# Substitutions in a nanobody against a Rhopilema esculentum rhodanese-like protein

The target is thiosulfate sulfurtransferase/rhodanese-like domain-containing protein 3, isoform X1, from Rhopilema esculentum.

Target sequence, possibly a single domain: MIRAAFFILNLILVAHAGSKEEPPIGVTVEQLFELMRSEDVTLIDVREPWELSVMGKIAGSTNIQGWKLKYALSLSSGEFKKRYGISLPAKNDCNLIFHCATGGRSLKAVTLARQMGWYCSRHLLGGFKAWKEYFE

Starting nanobody, numbered sequentially rather than by an antibody scheme: QVQLVESGGGLVQPGRSLRLSCAASGYTISGDDVAWYRQAPGKQRELVASIYSDGWTVYADSVKGRFTISRDNGKNTVYLQMNSLKPEDTAVYYCNVDGGYYWGQGTQVTVSS

Predicted complex (target, then binder):
């Protein structure tokens, strides 16, 4: 009985320890809020500028239009900071997070960013609409 | 390949109506955000209206109450109903999918007496 429990525990530990799964691609509003309170989050809003004017923005976010994102992420660290006023996140940074209005465009953004080497980047599930609904 | 085709533009008198269509082919637009933009000669392109994948709509202040954006996913088409047209609405109207990734070639709307 003890041997069977130990063997099952070892199988679980080996499976967990041997896992090389990609980090979760999405964060909820609750998770994003908590990260922004406790960590240095780089939040990129990939919406068009008019969406920010009409609907508002998440405080602390930086707007980089989604169609410009490949160009933006290809800049040197110095040029990125000069253009956007924030540091280009390190490739291993898990606190690079994208959002849009409803989550569709930001899924494309995080997919691109992961292909470019930001393997731990994530996106806000449900976008600005979910954020706004949660805090209203 | 993705193709967006705008139609329904024309020359009309002030106060009249037009209905623009944006038909998509090679791409299904039901899951995406679609917007109408317009550009007058010598002006920057500006938002007119947007419809999100969940049906939420947003309008520029200058067209609220006069224009209505809608979608027919069965026809893979987005519409812009333009009522009470003014000379200031004169522009080339473009539809756009995914915030600038796909654009149509535009349809001219001219409002003049």
């Amino acid at each position: 009985m003890i041997r069977a429990a130990f063997f099952i525990l070892n199988l679980i530990l080996v499976a967990h320890a041997g896992s090389k799964e990609e980090p979760p691609i999405g964060v909820t509003v609750e998770q994003l809020f908590e990260l922004m309170r406790s960590e240095d989050v780089t939040l990129i809003d990939v919406r068009e500028p008019w969406e920010l004017s009409v609907m508002g923005k998440i405080a602390g976010s930086t707007n980089i239009q989604g169609w410009k994102l490949k160009y933006a992420l290809s800049l040197s660290s110095g040029e990125f900071k000069k253009r956007y006023g924030i540091s280009l996140p390190a490739k291993n940074d898990c606190n690079l997070i994208f959002h849009c209005a409803t989550g569709g465009r930001s899924l494309k953004a995080v997919t691109l960013a992961r292909q470019m080497g930001w393997y731990c980047s994530r996106h806000l599930l449900g976008g600005f609409k979910a954020w706004k609904e949660y805090f209203e | 390949q993705v193709q967006l085709v705008e139609s329904g533009g024309g020359l009309v008198q002030p106060g009249r109506s037009l209905r623009l269509s944006c038909a998509a082919s090679g791409y299904t637009i039901s899951g995406d955000d679609v917007a109408w933009y317009r550009q007058a000669p010598g002006k920057q392109r500006e938002l007119v209206a947007s419809i999100y994948s969940d049906g939420w709509t947003v309008y520029a202040d200058s067209v609220k109450g006069r224009f209505t954006i809608s979608r027919d996913n069965g026809k893979n088409t987005v519409y812009l109903q333009m009522n009470s047209l003014k000379p200031e609405d004169t522009a080339v109207y473009y539809c756009n999918v995914d915030g600038g990734y796909y654009w149509g070639q535009g349809t001219q709307v001219t409002v003049s007496s």

All structures and binding outcomes here are computed predictions, not measurements.

## 1. S53N

S53N is predicted to be affinity-neutral. In the binder's CDR2, S53 only grazes target T102, whereas the longer asparagine hydrogen-bonds to this loop residue. Neighbouring binder Y52 also gains packing against T102. These added contacts bring no clear benefit here, and the starting design remains the reference, the best design so far.

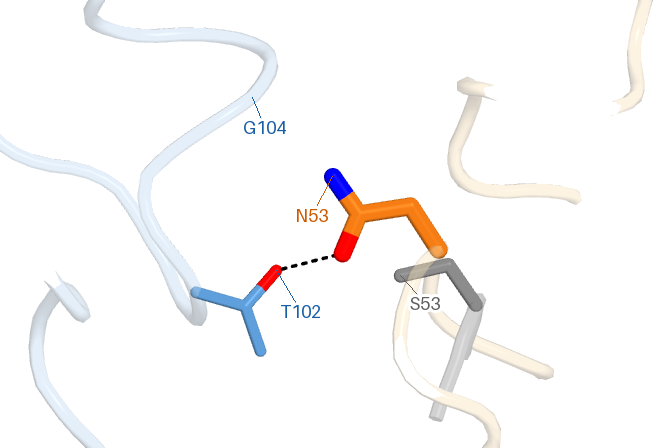
S53N near target T102 and G104, with the old side chain in gray, the new one in orange and target residues in blue. Throughout, dashed lines are the polar contacts of just the one model drawn; the description keeps to bonds found in a majority of the models.

## 2. V58I + Y101T

The modelled interface after V58I + Y101T is less stable. In the reference, CDR2 residue V58 rests against target W50 and V54. CDR3 residue Y101 lies against target G66 and W67 and hydrogen-bonds to the G66 backbone. The candidate cannot be placed reliably, so its contacts are unknown. Losing the aromatic ring may matter, but the two substitutions are not separated.

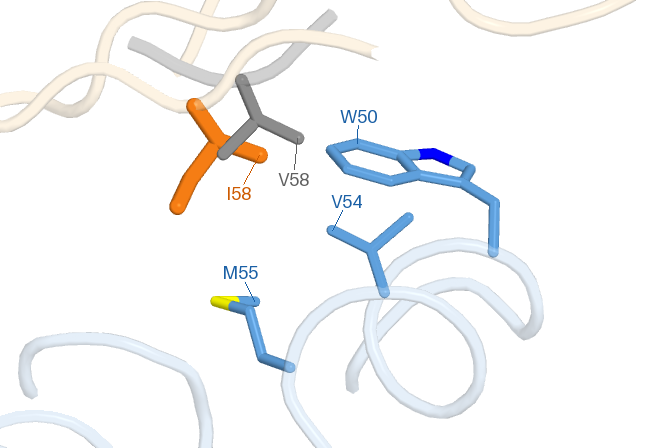
V58I with target W50, V54 and M55.

## 3. Y27F + S53N

The Y27F + S53N candidate is expected to bind more tightly and becomes the reference. Binder N53 again hydrogen-bonds to target T102, and binder Y52 again packs against it. In CDR1, Y27 only brushes target K108, and phenylalanine makes no lasting contact. Comparison with candidate 1 suggests that removing the hydroxyl helps, at least alongside N53, though the contacts do not show why.

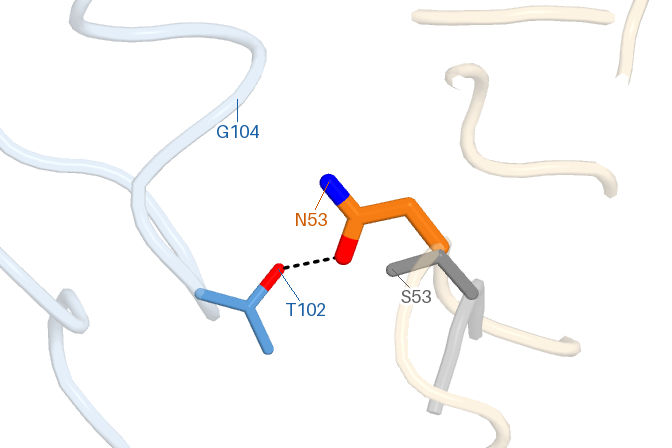
S53N beside target T102 and G104.

## 4. V58I

V58I is predicted to enhance affinity and is carried forward. Both valine and isoleucine at this binder position pack against target W50, a helix residue. Isoleucine keeps valine's β-branch and adds a carbon, which may fit the broad indole ring better. This result also casts suspicion on Y101T in candidate 2, although the backgrounds differ.

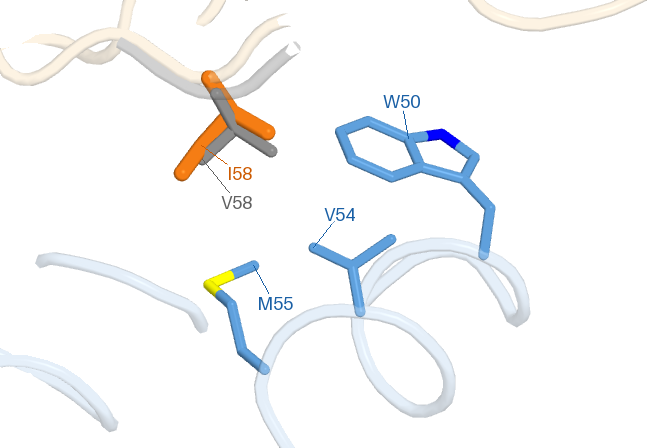
V58I next to target W50, V54 and M55.

## 5. I58L + D98S

After I58L + D98S, the predicted interface is much less stable. Leucine, like isoleucine, contacts target W50. In CDR3, binder D98 packs against target R105 and forms a salt bridge with target K108, while serine offers only a hydrogen bond to K108. Losing a negative charge beside two basic helix residues is a plausible cause, but leucine's different branching could contribute.

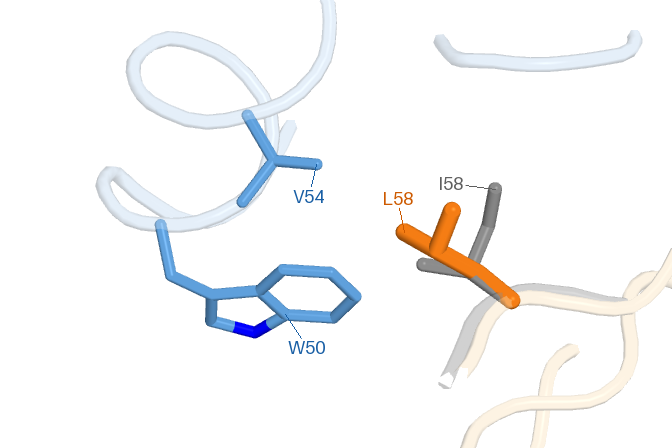
I58L with target W50 and V54.

## 6. D33T + Y52F + G99E

The D33T + Y52F + G99E candidate is expected to bind far less tightly, and it adopts a different pose. In the reference, CDR1 residue D33 forms a salt bridge with target R105. Binder Y52 hydrogen-bonds to target E51 and packs against E51, A101 and T102, while CDR3 residue G99 skims target E48 and W67.

In the new pose, binder T33 meets target G104, F52 meets K108, and E99 meets R105. Removing a charge and a hydroxyl together may undo the original orientation, though no single substitution can be blamed.

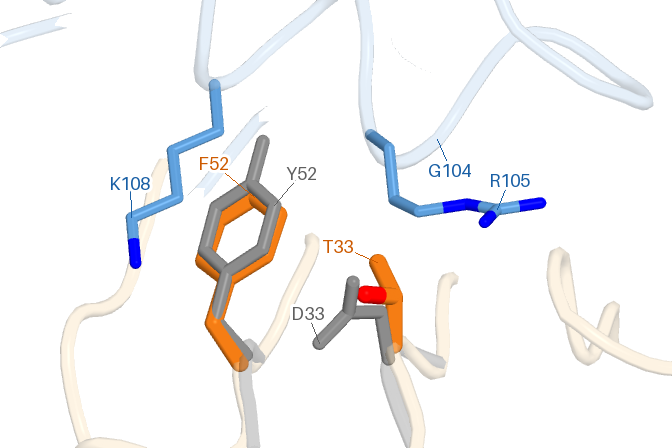
Y52F and D33T near target G104, R105 and K108, with the old binder laid onto the new pose.

## 7. D32E + D33S

D32E + D33S is predicted to reduce affinity sharply. The reference pairs these CDR1 aspartates with basic target residues, D32 with K108 and D33 with R105. Glutamate keeps the charge but lengthens the side chain, while serine gives up the charge. No dependable pose emerges, so either the changed reach or the lost charge could be responsible.

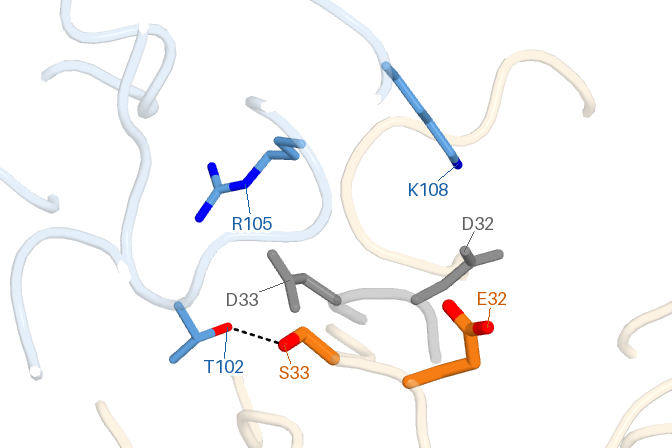
D33S and D32E with target T102, R105 and K108.

## 8. N53S + I58V

The computed interface after N53S + I58V is much less stable. Both binder positions return to their starting residues. Serine loses the hydrogen bond to target T102, and valine still touches target W50 with a smaller side chain. What remains is the start plus Y27F, so that substitution alone does not account for the earlier gains.

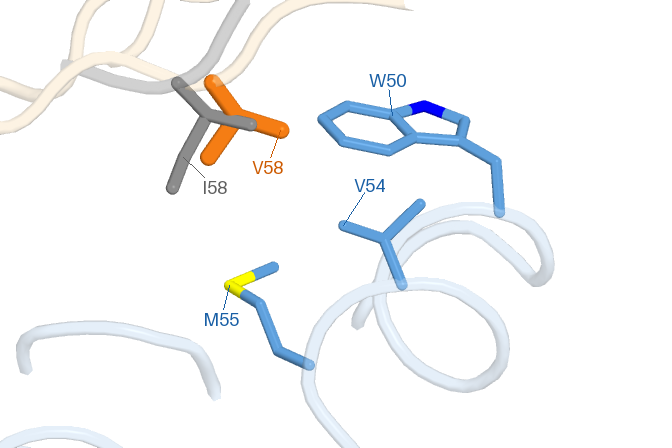
I58V beside target W50, V54 and M55.

## 9. F27N + T28D + S50T

The F27N + T28D + S50T candidate is expected to bind more tightly and becomes the reference. Neither CDR1 position holds a steady target contact, before or after. In CDR2, threonine packs against target W50, as serine did. Its extra methyl might improve the fit, or the new aspartate might suit the target's basic patch from a distance. The contacts do not settle which substitution helps.

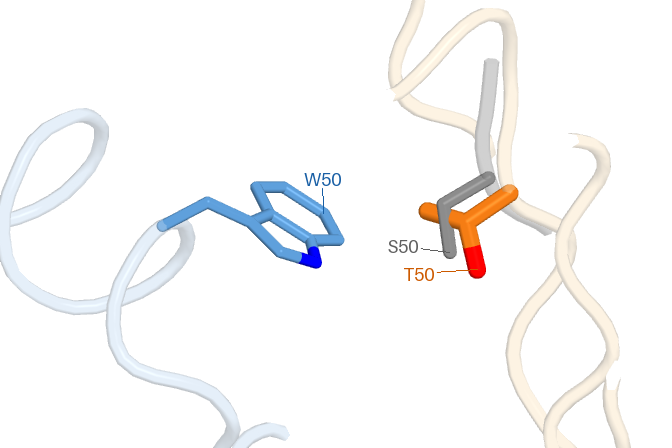
Binder substitution S50T next to target W50.

## 10. T50S + I58V

T50S + I58V is predicted to leave affinity about the same, and the reference stays. Both smaller binder residues still pack against target W50. Position 58 loses the contact that isoleucine now makes with target M55, but binder Y52 picks up M55, perhaps compensating. Isoleucine's advantage thus seems to depend on context, and binder T50 looks less likely to explain candidate 9 by itself.

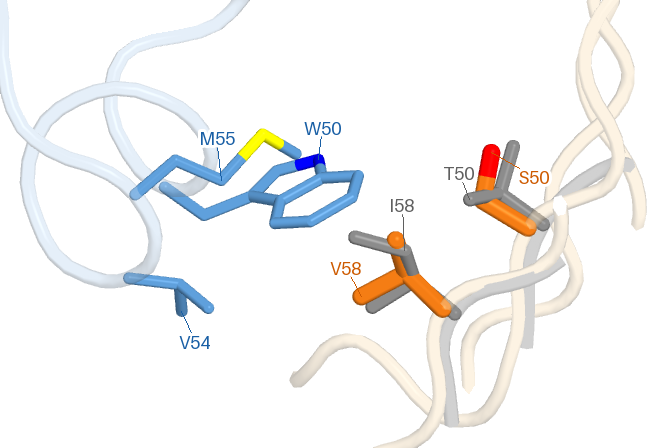
I58V and T50S with target W50, V54 and M55.

## 11. I58P + D98S + G99I

The modelled interface after I58P + D98S + G99I is less stable. Proline loses the packing against target W50 and M55, and serine hardly reaches target R105 or K108. Binder I99 packs against target E48 and W50, where glycine made little contact.

Other binder contacts shift too. D33 trades packing on target R105 for a hydrogen bond to target T102, N53 packs against T102, and D54 moves its packing from T102 to target K129. The new contacts apparently fail to offset the losses.

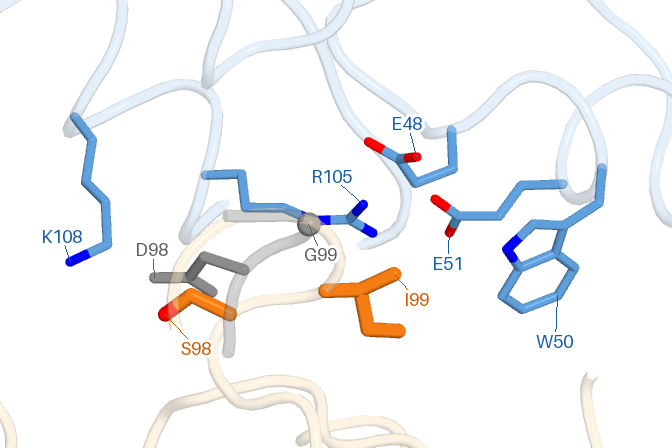
G99I and D98S among target E48, W50, E51, R105 and K108.

## 12. N53S + D54N + Y101S

The N53S + D54N + Y101S candidate is expected to bind far less tightly. Serine 53 gives up the hydrogen bond to target T102. In CDR2, D54 packs against T102 and forms a salt bridge with target K129, but neutral asparagine only grazes them. Serine 101 still touches target W67, with much less surface than tyrosine, and binder D33 loses its packing on target R105. Any of these losses could contribute.

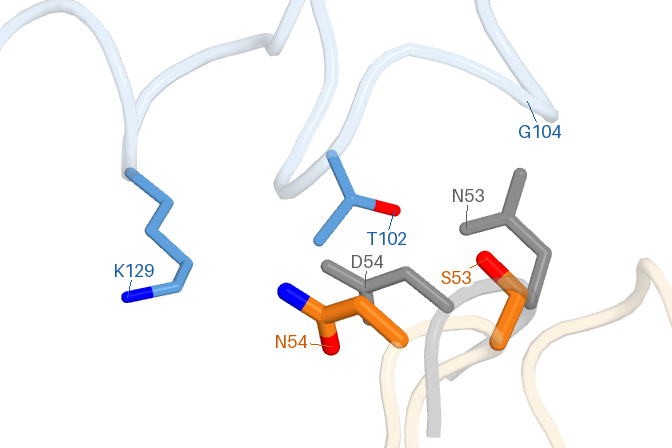
D54N and N53S near target T102, G104 and K129.

## 13. Y52F + N53S + D54N

Y52F + N53S + D54N is predicted to reduce affinity greatly. These substitutions remove the CDR2 groups that hydrogen-bond to target E51 and T102, along with the charge that pairs with target K129. The candidate has no reliable pose. Although each swap is chemically modest, together they plausibly strip the loop of its polar anchors.

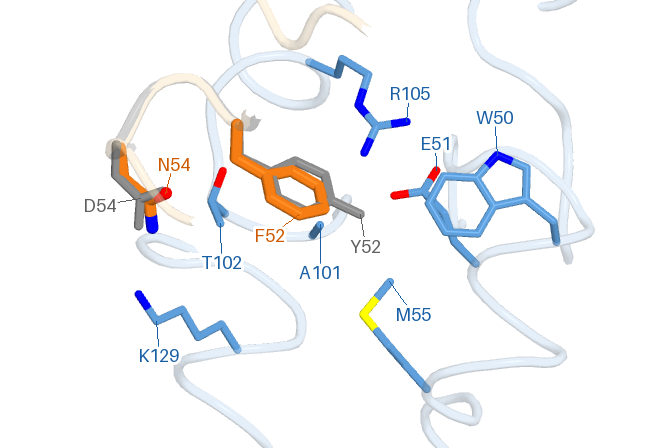
Y52F and D54N near target E51, A101, T102 and K129, with the candidate laid onto the reference's pose.

## 14. T50S + D98F + G100E

After T50S + D98F + G100E, the predicted interface is much less stable. Binder S50 keeps its contact with target W50. Phenylalanine 98 packs against target W50, E51 and R105 but cannot replace the salt bridge to K108. Binder G100 brushes target W67, while glutamate finds no steady partner. Binder D33 and I58 also lose their packing on target R105 and W50, respectively, which suggests that the bulkier CDR3 disturbs the surrounding fit.

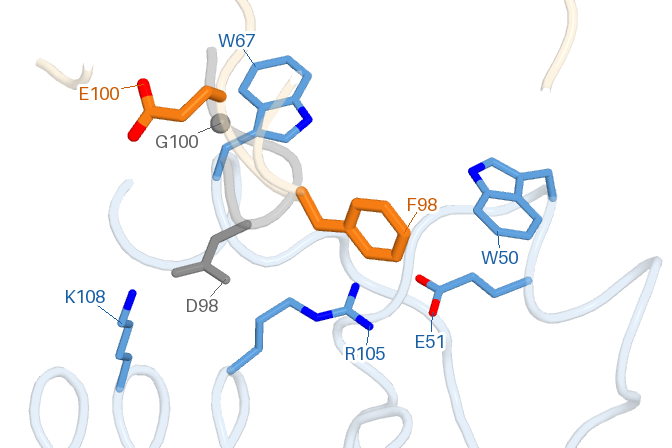
D98F and G100E with target W50, E51, W67, R105 and K108.

## 15. N53A

The N53A candidate is expected to bind far less tightly. Alanine's methyl cannot hydrogen-bond to target T102 and makes no lasting target contact. This single substitution shows that the reference depends on binder position 53, probably through the amide's reach and polarity, even though introducing asparagine made little difference in candidate 1.

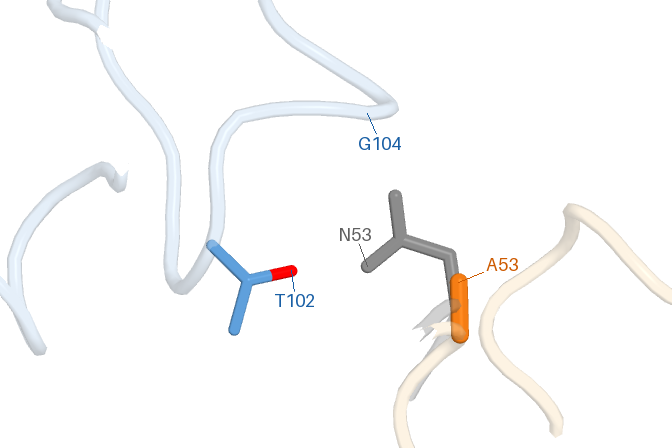
N53A beside target T102 and G104.

## 16. D98G

D98G is predicted to reduce affinity sharply. Glycine loses the salt bridge to target K108 and scarcely touches target R105. Binder Y101 gains packing against target G66, but that does not compensate. Glycine may also loosen CDR3, yet serine and phenylalanine here accompany losses too, making the missing carboxylate the simplest shared explanation.

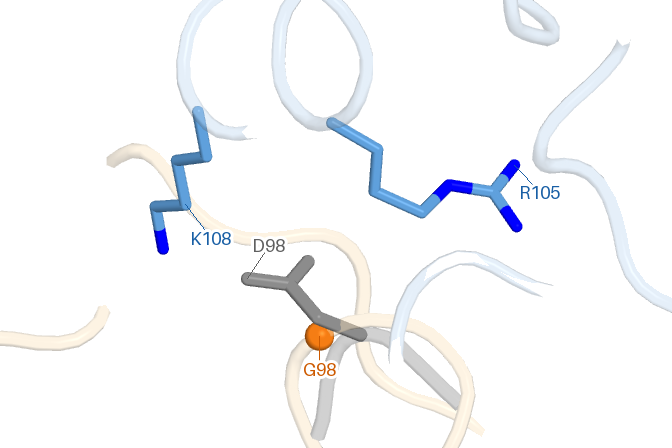
D98G with target R105 and K108.

## 17. N53S

The computed interface after N53S is less stable. Serine is only in glancing contact with target T102, and binder D33 loses its packing on target R105. The loss is smaller than with alanine, perhaps because serine keeps some polarity while lacking the reach for the hydrogen bond.

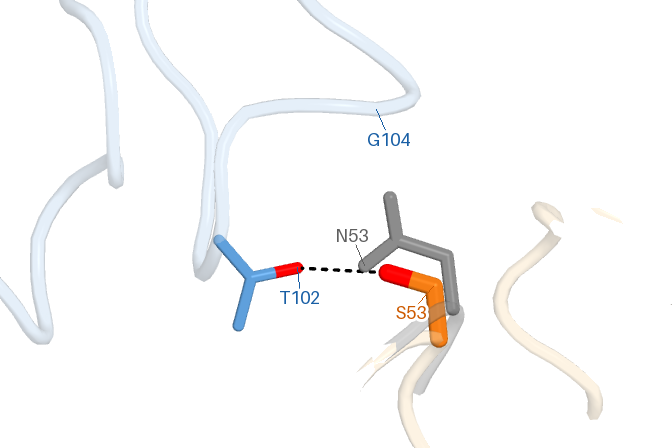
N53S near target T102 and G104.

## 18. D33G + D98W + Y101V

The D33G + D98W + Y101V candidate is expected to bind far less tightly. It removes the aspartates that pair with target R105 and K108, as well as the ring that lies against target W67. No trustworthy pose results. Lost charge, tryptophan's bulk and reduced aromatic packing are all possible causes.

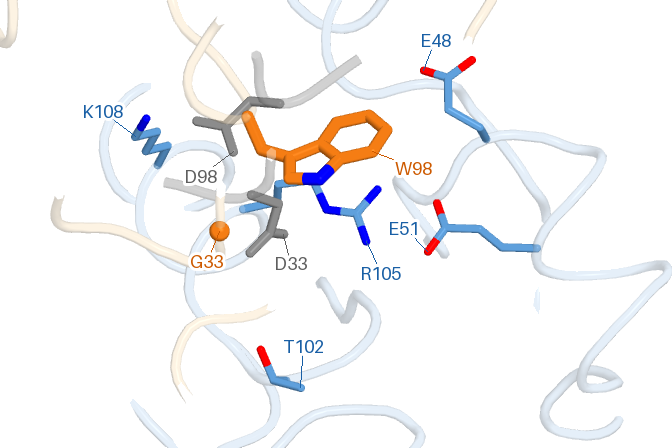
D98W and D33G among target E48, E51, T102, R105 and K108.

## The best design and what the target favors

Candidate 9 is the best overall, carrying Y27N + T28D + S50T + S53N + V58I relative to the start. It is predicted to bind far better than the starting nanobody, with moderate confidence in the modelled interface.

Final sequence: QVQLVESGGGLVQPGRSLRLSCAASGNDISGDDVAWYRQAPGKQRELVATIYNDGWTIYADSVKGRFTISRDNGKNTVYLQMNSLKPEDTAVYYCNVDGGYYWGQGTQVTVSS

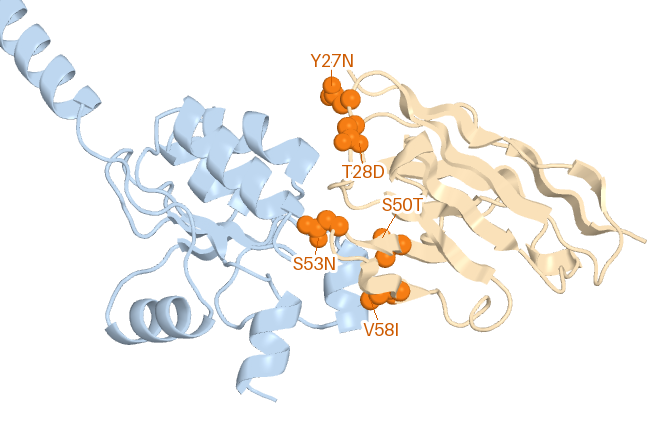
The final complex, with the target in pale blue, the binder in pale orange and side chains that differ from the start as orange spheres.

The predictions favor acidic binder residues opposite the target's basic ones: D32 and D98 at K108, D33 at R105, and D54 at K129. Only D98 is tested alone, so its support is the most direct.

Around target E51 and T102, they favor polar groups with enough reach. Binder Y52 hydrogen-bonds to E51, and binder N53 does so to T102, outperforming serine and alanine in the final background.

Target W50 is met by binder framework residues Y37, through a hydrogen bond, and L47, through packing. Small or β-branched side chains complete this site: threonine or serine at binder position 50, and isoleucine or, in some contexts, valine at 58. Aromatic binder residues add further packing, W56 against target M55, T102 and K129, and Y101 against target W67. Binder Y37, L47 and W56 are never varied, so their importance is inferred from contacts alone.

The predictions argue against neutralizing the interface aspartates or shortening N53. More tentatively, since these changes appear only in combinations, they disfavor replacing Y52 or Y101, putting leucine or proline at 58, and adding bulk at CDR3 positions 98 to 100.